# Side-chain edits in a minibinder against a DinB family protein

A tyrosine on a target loop, contacted by two helices of the starting binder, is the landmark of this site on a DinB family protein from Bacillota. The wider surface combines aromatic side chains on helices with loops rich in acidic residues.

Target sequence: MNRLITETLRSQFDSTFHMAQVLVKVCPEDIWAESYNEVPFWQQVFHYVYYIDFWMREKHDDSEWRSMIFDDAYTTDLYAESYEGLYISQVKMLEYLDVIQKKSTYLFDNLNDEKLSTSVFGNNPQFTYADVIIGQIRHIMYNIGYLNGILRELGLPESDWYAYNEPEGS

Starting minibinder, 84 residues: GLSRLEENVLAAAERVASSPPEPASNADARYEVEMYGPQVSHAAHRNPDDETLAELRALLKRARGKPPDEIREVAAEIVAVLRR

Here is the predicted structure of the unmutated complex.
Amino acid sequence: MNRLITETLRSQFDSTFHMAQVLVKVCPEDIWAESYNEVPFWQQVFHYVYYIDFWMREKHDDSEWRSMIFDDAYTTDLYAESYEGLYISQVKMLEYLDVIQKKSTYLFDNLNDEKLSTSVFGNNPQFTYADVIIGQIRHIMYNIGYLNGILRELGLPESDWYAYNEPEGS
Amino acid sequence: GLSRLEENVLAAAERVASSPPEPASNADARYEVEMYGPQVSHAAHRNPDDETLAELRALLKRARGKPPDEIREVAAEIVAVLRR
Repeated sequence: MNRLITETLRSQFDSTFHMAQVLVKVCPEDIWAESYNEVPFWQQVFHYVYYIDFWMREKHDDSEWRSMIFDDAYTTDLYAESYEGLYISQVKMLEYLDVIQKKSTYLFDNLNDEKLSTSVFGNNPQFTYADVIIGQIRHIMYNIGYLNGILRELGLPESDWYAYNEPEGS
Repeated sequence: GLSRLEENVLAAAERVASSPPEPASNADARYEVEMYGPQVSHAAHRNPDDETLAELRALLKRARGKPPDEIREVAAEIVAVLRR
């Protein structure tokens, strides 16, 4: 089975995922808890991280699909009226990202270019593995760009660009 | 506008509401809630005076994380809202 496109998507995802991990690491702890545009910084991060966990799976017919780390009380709604009693520390977020990284590696190891065009769930043919992977790359970068903007306005370190075939800081 | 989003939500809700209580259909019901919940929440935020979007947001929030039978009941309510 050909894997040229699969490996290209893996490389783009891995570089994007690296930037997602660095964003959590570089954010100062006091900024992590603060709200920007009515959303806590940590909640904006949880929003995009949760959907990596949700979509980056080999199988989408699991009757017990829930997040392996956080229960459904943790909302992904960026416009919830309250986040009372909810908080995810940077340490716990990085642990979650480590779990997701292993899951995404397993997914890519079990993909090939033929499978990329197949539907990920049910009777909805518009959501192929390729669509989902590209969607997550887009979703992560969209949110990182926004969060980097907050850090930049505050004069703080950002998650720097990381090339998919060229390690940053070598 | 919002009519394309509402058409997509309606189509998804009709599929879910009429789905059999089988593992694959149960998984699909949960995936549709996770897919459309954020989209509706965003649209409702951008259009705070739209009462239909507010109703859809509340319904999708209620369905999230629920057993598939409850999701099917909420889907039927969504169909009723969008077809009135």

All structures and changes in binding described here are computed predictions, not measurements. Each round edits the running best, which is initially the starting design.

## The loop around target Tyr79

Round 1 makes His45Lys in binder helix 2, where the histidine rests against the landmark, target Tyr79. In the prediction, the variant looks like a worse binder than the running best. It has no reliably placed complex, so new contacts cannot be assigned, but a flat ring may suit this spot better than a flexible, charged chain.

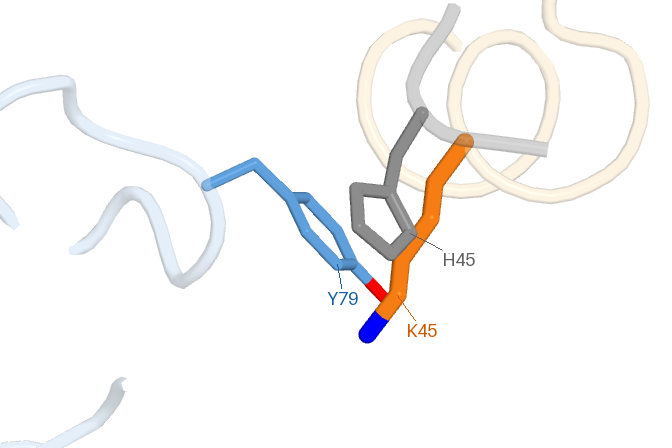
Binder edit His45Lys beside target Tyr79, with the old side chain gray, the new one orange and the target blue. These views use one predicted model apiece and draw its polar contacts as dashes; the text counts only contacts that most of the models share.

Round 2 pairs His45Leu with Arg64Tyr, replacing the same histidine and a binder loop arginine that hydrogen-bonds to target Tyr50. Predicted binding worsens sharply, and the starting design stays. The binder's placement is again uncertain. Losing the ring or the arginine could each contribute, and the pair does not separate them.

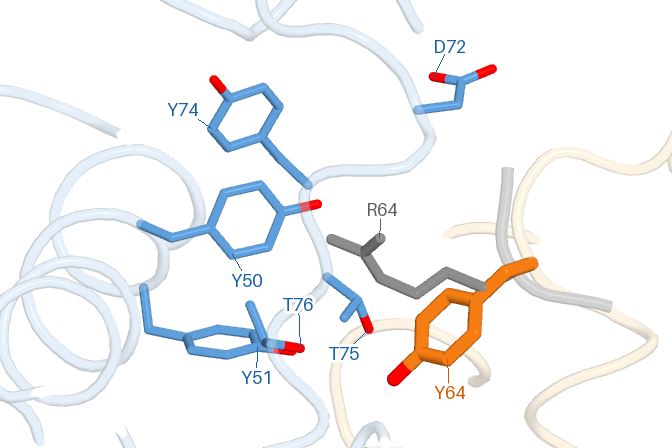
Binder edit Arg64Tyr with target Tyr50, Tyr51 and Tyr74.

## The loops around target Asp61 and Phe121

Round 3 makes Ala27Arg in binder helix 2, where alanine lies against target Asp61. The edit brings no appreciable shift in predicted binding. Arginine keeps that contact and reaches target Phe121, and binder Tyr31 gains a hydrogen bond to target His60. Binder Arg64 loses its bond to target Tyr50, so gains and losses may cancel.

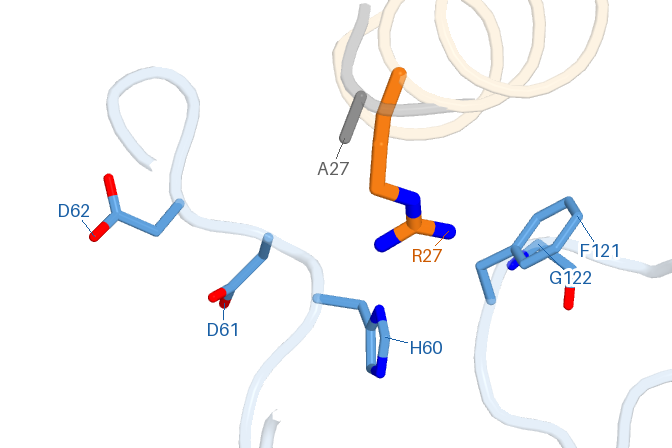
Binder edit Ala27Arg with target His60, Asp61 and Phe121.

Round 4 makes Glu32Gln in helix 2, where the glutamate only grazes target Phe121 and Asn124. The modelled variant looks like neither a better nor a worse binder than the running best. Glutamine retains just a faint contact with target Asn124, suggesting that the charge matters little here.

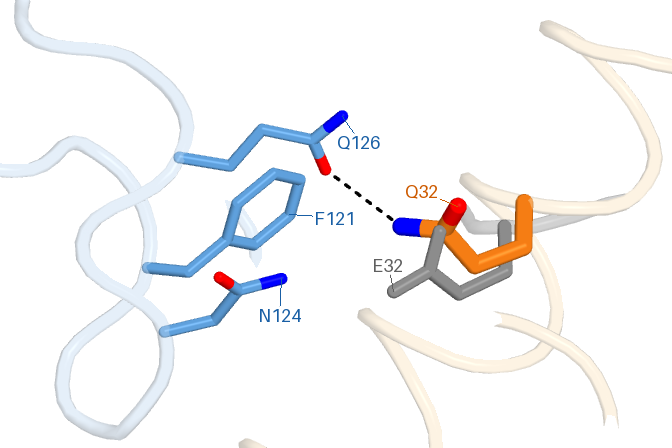
Binder edit Glu32Gln with target Phe121, Asn124 and Gln126.

Round 5 makes Ala27Asn, again replacing the alanine against target Asp61. Predicted binding holds. Asparagine hydrogen-bonds to the backbone of target His60. With small, polar and charged residues faring alike, binder position 27 appears permissive.

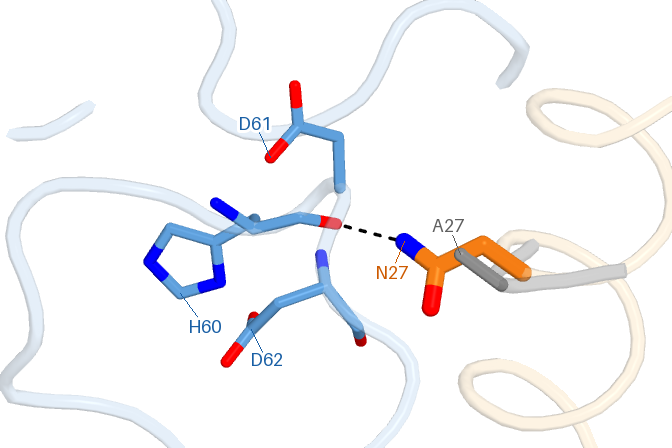
Binder edit Ala27Asn with target His60, Asp61 and Asp62.

Round 6 makes Asp28Asn in helix 2, where the aspartate hydrogen-bonds to the backbone of target Gly122. The result is no real shift in computed binding. Asparagine bonds to target Asn124 instead, plausibly an even trade of polar partners. The starting design remains the running best.

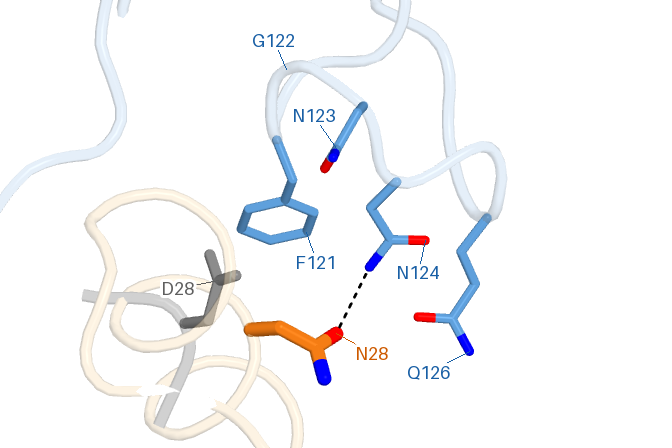
Binder edit Asp28Asn with target Gly122, Asn123 and Asn124.

## Binder helices 1 and 2, from target Tyr79 to Asn124

Round 7 makes His42Lys in helix 2, where the histidine scarcely reaches target Tyr79. The variant is predicted to be a better binder than the running best and takes its place. Lysine lies against the tyrosine, while binder Arg30 gains a salt bridge to target Asp62 and binder Arg64 loses its bond to target Tyr50. The lysine's methylene chain probably covers the ring, and its charge may suit the acidic loop.

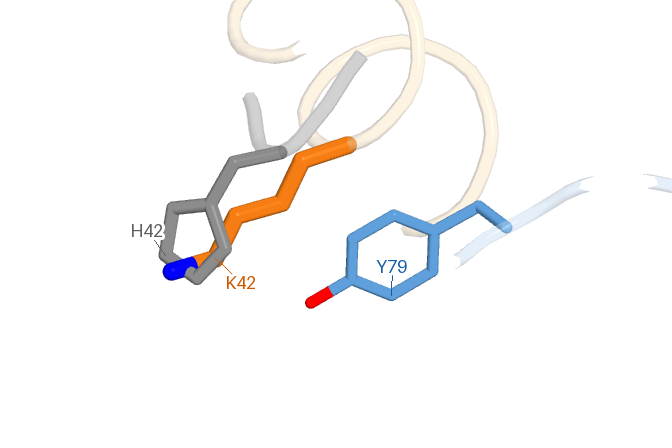
Binder edit His42Lys with target Tyr79.

Round 8 combines Arg15Lys and Lys42Arg. Binder Arg15, in helix 1, brushes target Asn123 and Asn124, while binder Lys42 rests on target Tyr79. Predicted binding worsens. The new lysine has no persistent target contact, the new arginine only skims the tyrosine, and packing loosens elsewhere along helix 2. Positive charge alone may be insufficient at position 42, though either edit could be responsible.

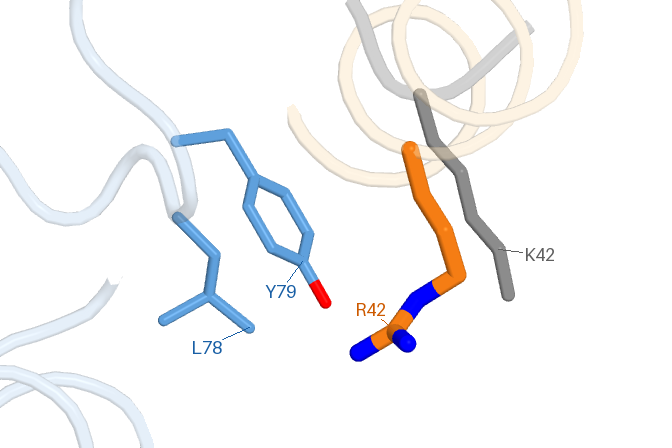
Binder edit Lys42Arg with target Leu78 and Tyr79.

Round 9 combines Tyr31Trp and Glu32Arg in helix 2. Binder Tyr31 nestles among target Phe54, Trp55, His60 and Phe121 and hydrogen-bonds to the Phe54 backbone; binder Glu32 now bonds to target Asn124. Together the edits produce no clear shift in predicted binding, and neither is kept. Both hydrogen bonds and the packing with target Trp55 disappear, while binder Arg15 gains a bond to the backbone of target Asn123. Tryptophan keeps the other ring contacts, which may explain the tolerance.

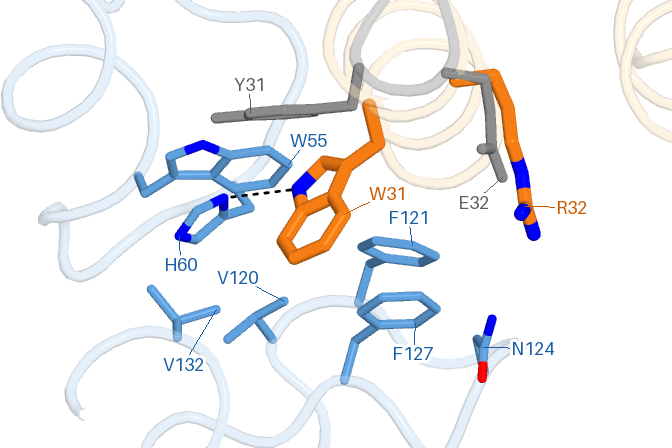
Binder edits Tyr31Trp and Glu32Arg with target Trp55, His60, Phe121 and Asn124.

Round 10 combines Ala11Glu, at a helix 1 position without lasting target contact, and Lys42Glu, replacing the lysine on target Tyr79. The modelled variant looks like a far worse binder than the running best. Binder Glu11 finds no stable partner, and Glu42 hardly meets the tyrosine. Adding negative charge near an acidic surface is a likely cost.

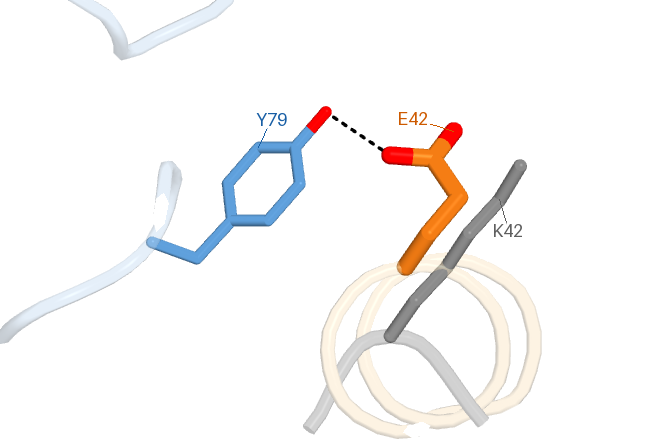
Binder edit Lys42Glu with target Tyr79.

Round 11 makes Lys42Met, exchanging the lysine on target Tyr79 for an uncharged chain of similar length. Computed binding worsens. Methionine still lies against the ring, which suggests that lysine's charged tip contributes something beyond packing.

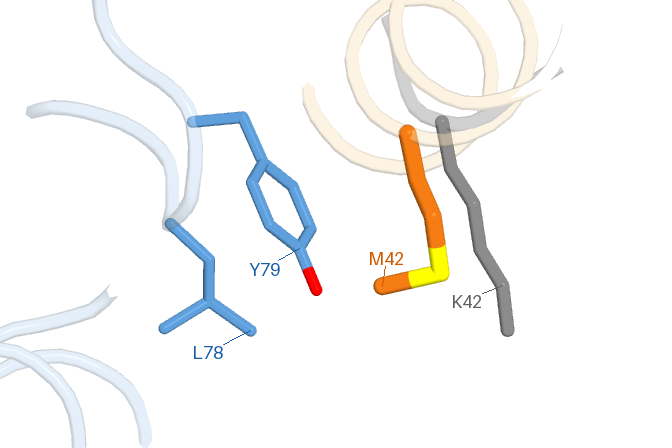
Binder edit Lys42Met with target Leu78 and Tyr79.

Round 12 makes Lys42Glu alone, at the same contact with target Tyr79. What follows is a decline in predicted binding, so lysine stays. Glutamate again only grazes the ring. Of the residues tried at position 42, only lysine combines close packing with a full positive charge, a plausible basis for its advantage. The larger decline in round 10 implies that Ala11Glu adds a penalty there, which direct contacts do not explain.

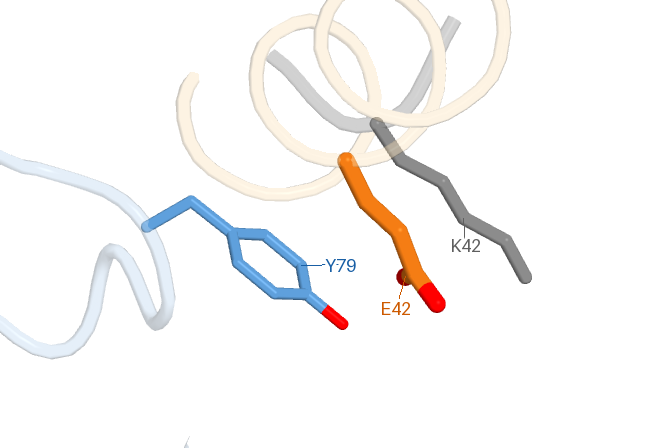
Binder edit Lys42Glu, made alone, with target Tyr79.

## The aromatic surface around target Tyr50, Trp55 and Trp65

Round 13 makes Gly65Asn in a binder loop, where glycine lightly touches target Asp72. The variant is predicted to bind about as well as the running best and is not kept. Asparagine makes only glancing contact with target Tyr50 and Arg66, consistent with a peripheral position.

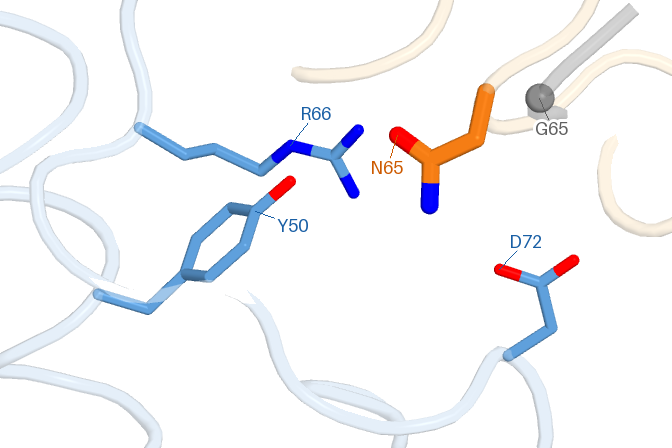
Binder edit Gly65Asn with target Tyr50, Arg66 and Asp72.

Round 14 combines Arg15Tyr and Met35Ile. Binder Arg15 skims target Asn123 and Asn124, while binder Met35, in helix 2, sits against target Trp55 and Phe127. Predicted binding improves, and both edits are carried forward. Tyrosine settles against target Asn123, and isoleucine adds target Phe121 to the methionine's partners. Nearby hydrogen bonds rearrange, and binder Arg30 loses its salt bridge. The branched side chain may fit the aromatic cluster better and the ring may cover the loop, but neither edit can be credited separately.

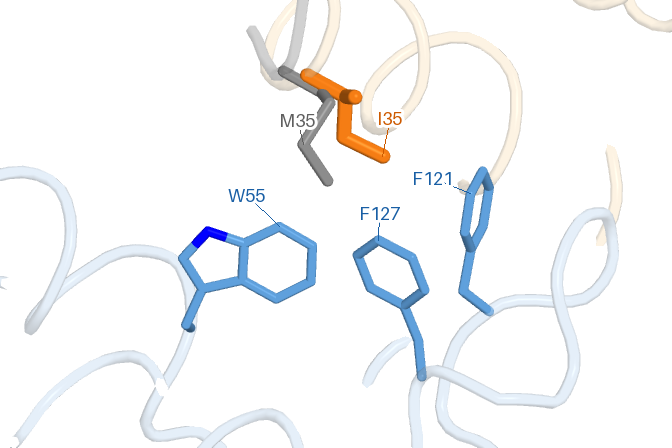
Binder edit Met35Ile with target Trp55, Phe121 and Phe127.

Round 15 makes Arg30Tyr in helix 2, where arginine lies along target Trp65 and hydrogen-bonds to its backbone. The edit yields an improvement in predicted binding and joins the running best. Tyrosine keeps the packing without that bond. Elsewhere, binder Pro23 gains a backbone-to-backbone hydrogen bond with target Asp62, and binder Tyr15 contacts target Gly122 and bonds to the Asn123 backbone. A neutral ring may suit the tryptophan better than a cation does, particularly with target Arg66 adjacent.

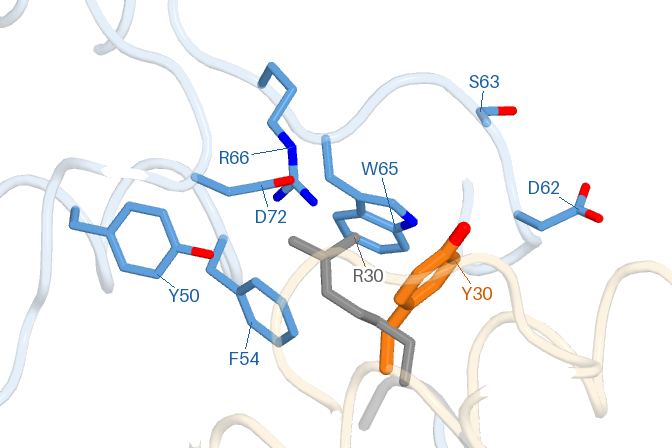
Binder edit Arg30Tyr with target Asp62, Trp65 and Arg66.

## The interface as a whole

The overall best design carries Arg15Tyr, Arg30Tyr, Met35Ile and His42Lys. It is predicted to bind far better than the start, and its interface is modelled with confidence.

Final sequence: GLSRLEENVLAAAEYVASSPPEPASNADAYYEVEIYGPQVSKAAHRNPDDETLAELRALLKRARGKPPDEIREVAAEIVAVLRR

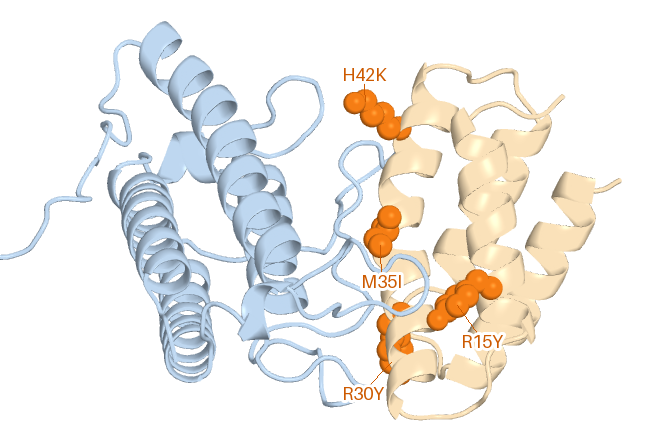
The final complex, with the target pale blue, the binder pale orange and side chains that differ from the start as orange spheres.

The predictions favor a binder whose helix 2 meets the target's rings with aromatic and hydrophobic side chains: Tyr30 on target Trp65, Tyr31 among target Phe54, Trp55, His60 and Phe121, and Ile35 against target Trp55, Phe121 and Phe127. The isoleucine is favored together with binder Tyr15 at target Asn123. Polar contacts from binder Glu34 to target Tyr50 and Tyr51, and from binder Ser41 and Arg57 to target Asp77, support the modelled interface, although no edit tests them.

At target Tyr79, the predictions favor lysine at binder position 42 and histidine at 45. They argue against methionine or glutamate at 42, lysine at 45, His45Leu paired with Arg64Tyr, and acidic residues at both 11 and 42. Binder positions 27, 28, 32 and 65 accept the substitutions tried with little change in predicted binding.